The starting design is an 83-residue minibinder that rests mainly its second and fourth helices against a type II toxin-antitoxin system RelE/ParE family toxin from Actinomycetes. All structures and effects on binding described here are inferred by computation, and none has been observed experimentally.

Target sequence: MSAPPFRLRYTREASSILDDLQRPQFEKKRKKVDKARRMLRDQGPAYPGLNSHKFSSLSGPNGEEVWESYVENRTPGAWRIFWIYGPAADEITIISVGPHPDRG

Starting binder sequence: SKAKAFLFKLIADQQNGKISINEFVKRFKGFGEAVDKGEYGLSDKEYIAVLKAAYKDVAAKKNPSKDDKVILDKLENTIDDYE

Modelled complex:
Amino acid sequence: MSAPPFRLRYTREASSILDDLQRPQFEKKRKKVDKARRMLRDQGPAYPGLNSHKFSSLSGPNGEEVWESYVENRTPGAWRIFWIYGPAADEITIISVGPHPDRG
Amino acid sequence: SKAKAFLFKLIADQQNGKISINEFVKRFKGFGEAVDKGEYGLSDKEYIAVLKAAYKDVAAKKNPSKDDKVILDKLENTIDDYE
Repeated sequence: MSAPPFRLRYTREASSILDDLQRPQFEKKRKKVDKARRMLRDQGPAYPGLNSHKFSSLSGPNGEEVWESYVENRTPGAWRIFWIYGPAADEITIISVGPHPDRG
Repeated sequence: SKAKAFLFKLIADQQNGKISINEFVKRFKGFGEAVDKGEYGLSDKEYIAVLKAAYKDVAAKKNPSKDDKVILDKLENTIDDYE
């Protein structure tokens, strides 16, 4: 496990979601996601404000343990960043961004 | 209000070392869930006012700790969710 700053990598799905958020009607959500990404990069997943914890309902592309970190605090359907450690020790790969699923 | 009293005590307990910042974050999540379920009878505007009052109180601190900055982040992010 490495210390921040981390290099952020993105799956195709995550990149597609982030590209969609560039549309003007998503400005507020984009700013919240960008803030959470900066915290994840600069402070790391241990930063308490991110509420990072394991997300057992999802697995990474190679069976990796998935984590979630908070983008929003309001419930229900609050947005999260879903990510895995790696591939390098100083990297975090974001696999998805979106509302917390009811059933995962 | 009961909601304001609860939140201010929760912040004070963290600032006085009675609970950790991680425990604060956990309990603040639970408090937010209780508000959203209507347990405090607050409108969105009333909840925003409670959160802003707490934000002002913590932000007035001359030498905020790392933990105070986390509290401010959580309050600000939650306010943004309701505005």

From the binder's helix 2, Ile21 and Val25 lie against target Pro48, Lys29 meets target Tyr70, and Asp36 hydrogen-bonds to target Thr75. Asp44 in helix 3 forms a salt bridge with target Arg74. Helix 4 supplies most other contacts, from Val70 on target Tyr47 and Pro48 to a polar, acidic stretch facing target Lys28, Lys32, Lys35 and the loop around Asn73. This design is the first reference, the running best on which each round is built and against which it is judged.

Round 1 makes I21E and N22L, giving a much poorer predicted binder. Binder Ile21 lay on target Pro48, which Asn22 only grazed, and the variant has no reliable pose. A charge may suit the nonpolar proline ring badly, though the two mutations are not separated.

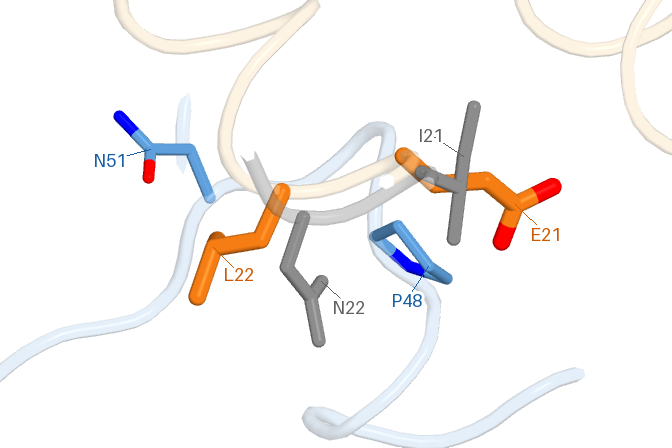
I21E and N22L near target Pro48 and Asn51, with old side chains in gray, new ones in orange and target residues in blue. These views use one predicted model apiece and draw its polar contacts as dashes; the discussion ignores those that don't recur across predictions.

Round 2 combines I21R, K29I and Y82Q, which are expected to hurt greatly. The original side chains rested on target Pro48, Tyr70 and Arg74, respectively. No dependable complex emerges, and disturbed packing at any of these sites could be responsible.

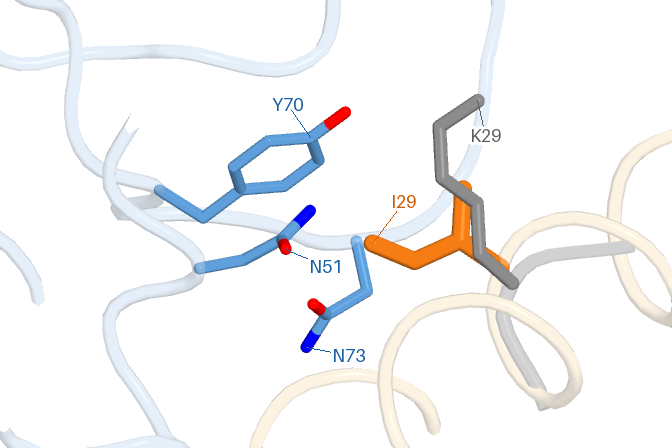
K29I beside target Asn51, Tyr70 and Asn73.

In round 3, N77E and E83D yield a far poorer predicted binder. Binder Asn77 hydrogen-bonded to target Lys35, and the backbone of Glu83 to target Lys28. Acids would seem compatible with those lysines, so with the new pose uncertain, the contacts leave this loss unexplained.

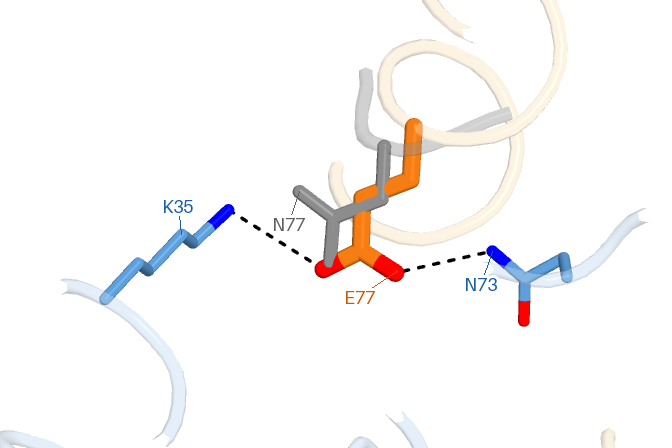
N77E with target Lys35 and Asn73.

Round 4 pairs D36I with K74M and is expected to hurt. Binder Asp36 hydrogen-bonded to target Thr75, and Lys74 to target Asn51, Asn73 and the Gly49 backbone. Neither nonpolar replacement can reproduce those bonds, but the variant cannot be placed reliably and neither mutation can be singled out.

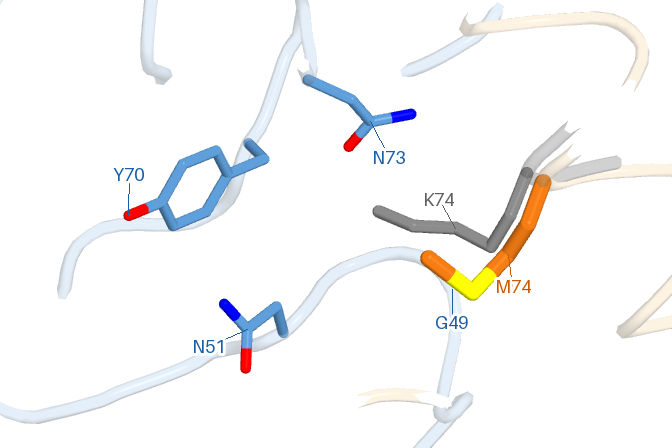
K74M among target Gly49, Asn51, Tyr70 and Asn73.

Round 5 pairs D68E with K74M and is expected to help greatly. Binder position 68 has no lasting target contact before or after, while Met74 gives up the lysine's hydrogen bonds and only brushes target Gly49 and Asn73. Binder Val25 gains packing against target Asn51, as does Asp36 against target Thr75. Binder Asp73 leaves target Met39 and takes over the salt bridge to target Lys35 from binder Glu76.

Methionine may spare the cost of partly burying a charge and let the helices settle differently. Since round 4 shared K74M, D36I becomes the likelier liability there, although D68E also differs. D68E and K74M both pass into the new reference.

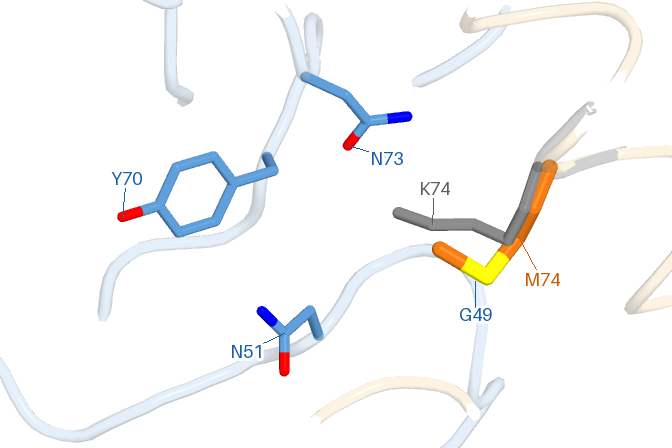
K74M with target Gly49, Asn51, Tyr70 and Asn73 around it.

Round 6 introduces D36Y and M74S, and the result is a much poorer predicted binder. Binder Asp36 held target Thr75 and Met74 lightly touched target Gly49 and Asn73, but their replacements have no trustworthy placement. Tyrosine may crowd the target loop, and serine may leave a gap.

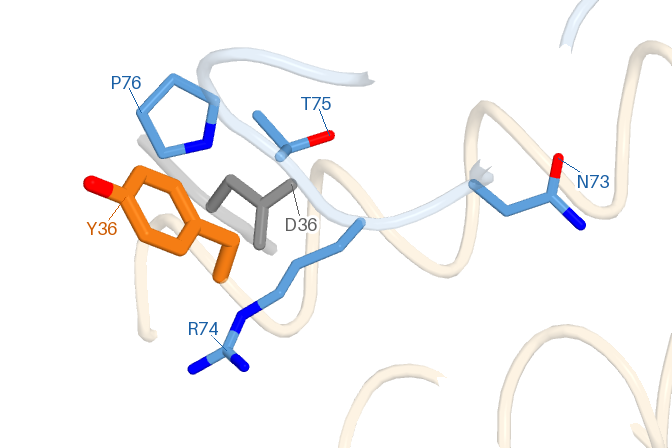
D36Y beside target Asn73, Arg74, Thr75 and Pro76.

The round 7 mutations, E33Q and D44W, are expected to hurt badly. Binder Glu33 only skimmed target Thr75, whereas Asp44 paired with target Arg74. The pose becomes uncertain, plausibly because tryptophan cannot replace that salt bridge.

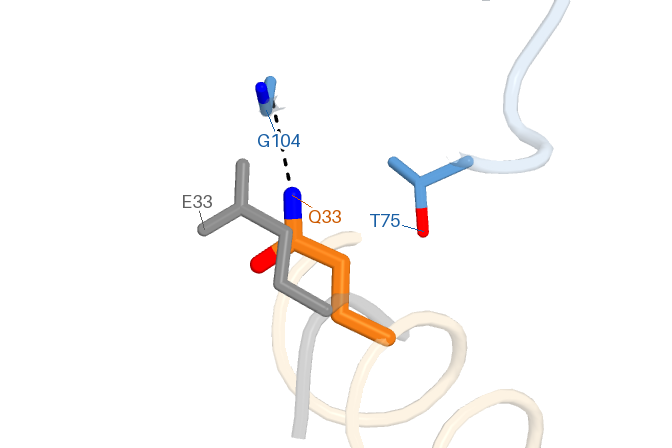
E33Q with target Thr75 and Gly104.

Round 8 brings N22K, D44K and T78E, making a far poorer predicted binder. Binder Asn22 was marginal at target Pro48, but Asp44 bridged to target Arg74 and Thr78 hydrogen-bonded to target Asn73. Lysine at 44 could repel the arginine and glutamate could be too long for the threonine's place, though no reliable structure is available to show either.

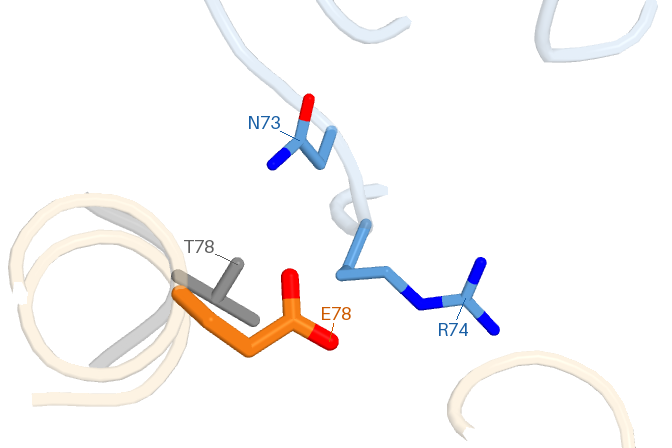
T78E next to target Asn73 and Arg74.

In round 9, E39K, Y40F and L75I are expected to hurt severely. Binder Glu39 and Tyr40 lie in a loop and Leu75 in helix 4, none in sustained contact with the target, and the variant has no settled pose. Interface contacts do not explain this; the binder's own fold may be affected.

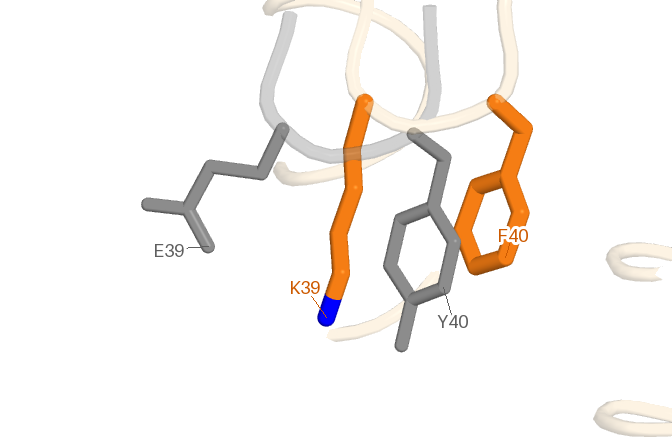
E39K and Y40F, with no target residue close enough to draw.

Round 10 tries M74W and E83W, producing a poorer predicted binder. Where methionine made only glancing contact, binder Trp74 lies against target Gly49, Asn51, Tyr70 and Asn73 and hydrogen-bonds to the Pro48 backbone. Binder Trp83 turns a light touch on target Lys28 into packing, and helix 4 adds contacts with target Lys32, Lys35 and Met39. However, binder Val25 loses target Pro48, and Asp36 loses its hydrogen bonds to target Thr75. The added bulk may engage helix 4 at the expense of helix 2.

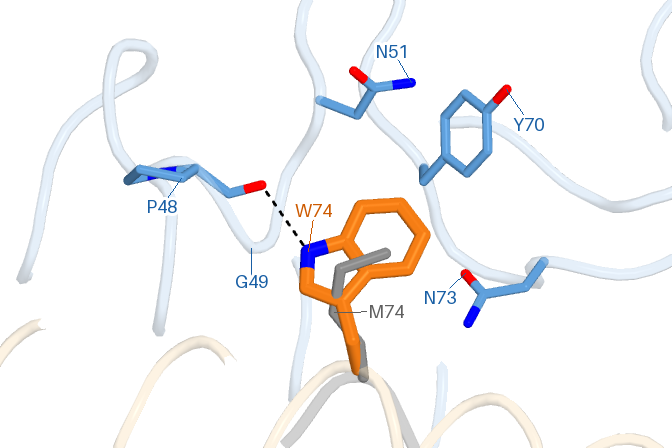
M74W among target Pro48, Gly49, Asn51, Tyr70 and Asn73.

Round 11 applies N22L, D44N and D81A, which together are expected to hurt greatly. Binder Asp81, despite lying near the like-charged target Glu72, formed a salt bridge with target Lys32 and hydrogen bonds to the backbone of target Asn73 and Arg74. Alanine's side chain can do neither, and Asn44 lacks the charge that paired with target Arg74. These losses seem likelier causes than the change at peripheral position 22, but the new pose is unresolved.

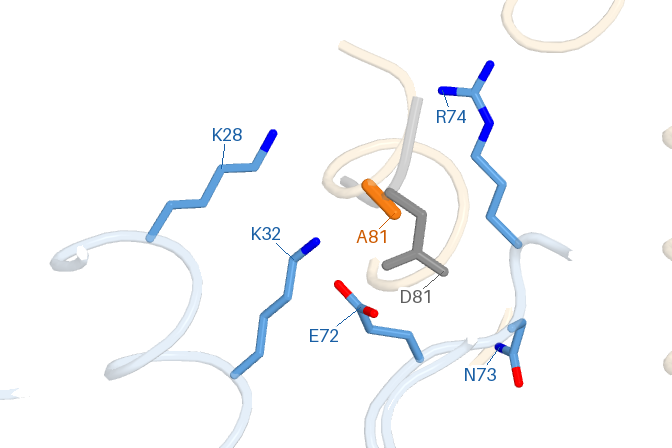
D81A, overlaid on the earlier design's pose, with target Lys28, Lys32, Glu72, Asn73 and Arg74.

With E33S and D81Y, round 12 gives a much poorer predicted binder. It cannot be positioned with confidence. Binder Glu33 had little contact with target Thr75, so suspicion falls on replacing the compact Asp81 with a large neutral ring between target Lys32 and the Asn73 loop.

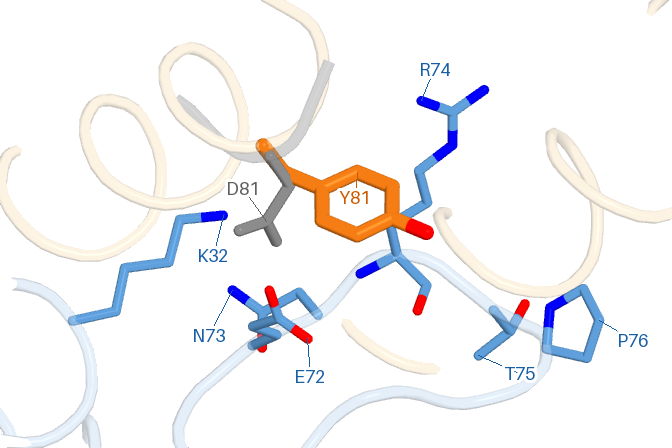
D81Y, overlaid on the earlier design's pose, with target Lys32 and Glu72 through Pro76.

Round 13 combines K29L, D36A and K66A, which are expected to help greatly. Binder Lys29 met only target Tyr70, whereas Leu29 also lies against target Asn51 and Asn73. Binder Ala36 gives up the hydrogen bonds to target Thr75 and scarcely reaches it, and position 66 still makes no consistent contact. Meanwhile, binder Glu33 settles onto target Thr75, and the Asp81 backbone gains a hydrogen bond to target Arg74.

Leucine plausibly fits this uncharged patch better than lysine, and a small residue at 36 may give the target loop room that isoleucine and tyrosine did not. No variant isolates these effects, and all three mutations enter the reference.

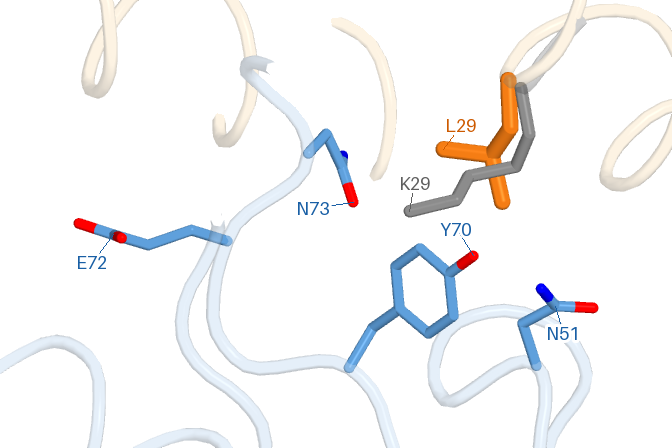
K29L with target Asn51, Tyr70, Glu72 and Asn73.

Round 14 makes E33P, N77Y and T78V, leaving a far poorer predicted binder. The replaced residues packed against target Thr75 and hydrogen-bonded to target Lys35 and Asn73, respectively, and no clear pose remains. Proline may distort helix 2, tyrosine may be too bulky, and valine lacks threonine's hydroxyl.

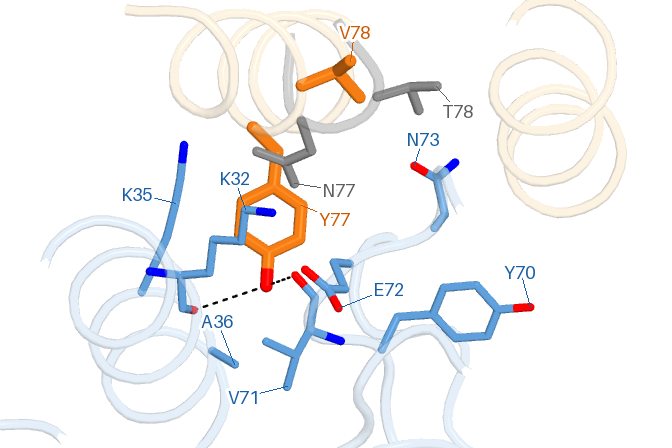
N77Y and T78V near target Lys32, Lys35, Tyr70 and Asn73.

In round 15, E33N, V70H and Y82Q are expected to hurt substantially. Binder Glu33 rested on target Thr75, Val70 on target Tyr47 and Pro48, and Tyr82 on target Arg74. The variant's placement is doubtful, but histidine may fit the valine's nonpolar site poorly, and glutamine, as in round 2, offers the arginine no ring.

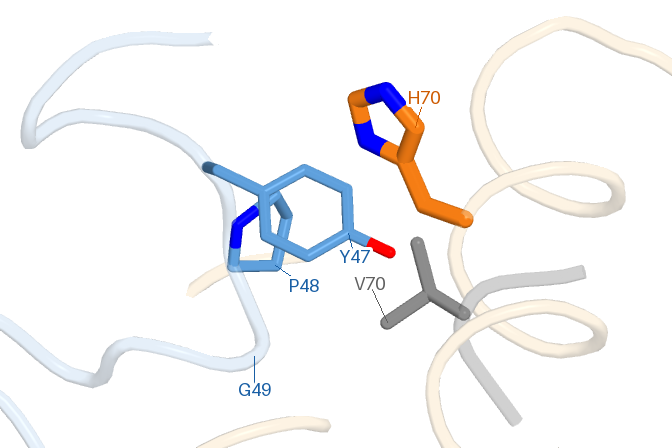
V70H beside target Tyr47, Pro48 and Gly49.

Round 16 tests E33R and D44K, and the variant is a poorer predicted binder. Binder Arg33 keeps the packing on target Thr75, and Tyr82 gains a hydrogen bond to that residue's backbone. Binder Lys44, however, has no stable target contact, so the lost salt bridge to target Arg74 is the likeliest cause.

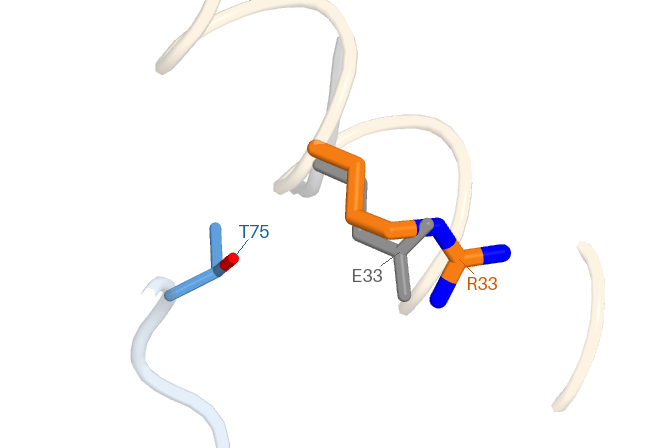
E33R next to target Thr75.

The best design overall is the reference from round 13, a far better predicted binder than the start, carrying K29L, D36A, K66A, D68E and K74M.

Final binder sequence: SKAKAFLFKLIADQQNGKISINEFVKRFLGFGEAVAKGEYGLSDKEYIAVLKAAYKDVAAKKNPSADEKVILDMLENTIDDYE

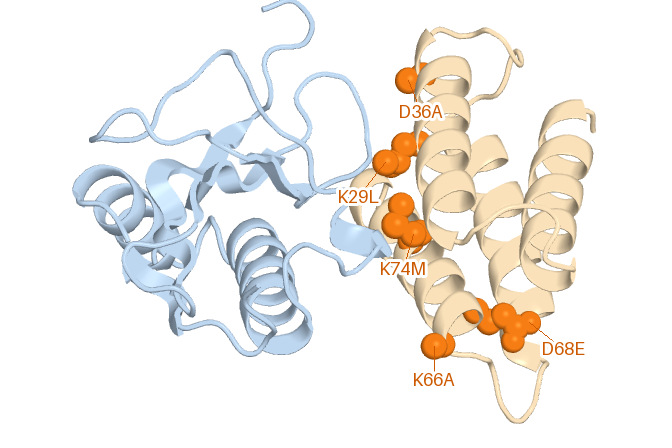
The whole final complex, with the target in pale blue, the binder in pale orange and side chains that differ from the start as orange spheres.

The predictions favor a binder with nonpolar side chains of moderate size over target Tyr47, Pro48, Gly49, Asn51 and Tyr70, supplied here by Ile21, Val25, Leu29, Val70 and Met74. Around that patch, they favor acids at binder positions 44, 73 and 81, facing target Arg74, Lys35 and Lys32, respectively. The best model also keeps short hydrogen-bonding residues at binder positions 77 and 78, an aromatic ring at 82 and a small residue at 36.

Because the mutations came in groups, advice on single binder positions is tentative. The predictions argue against a charge at 21, bulk at 36, histidine at 70, serine or tryptophan at 74, and removal of the acid at 44 or 81. They favor keeping helices 2 and 4 seated together over adding contacts to one at the other's expense.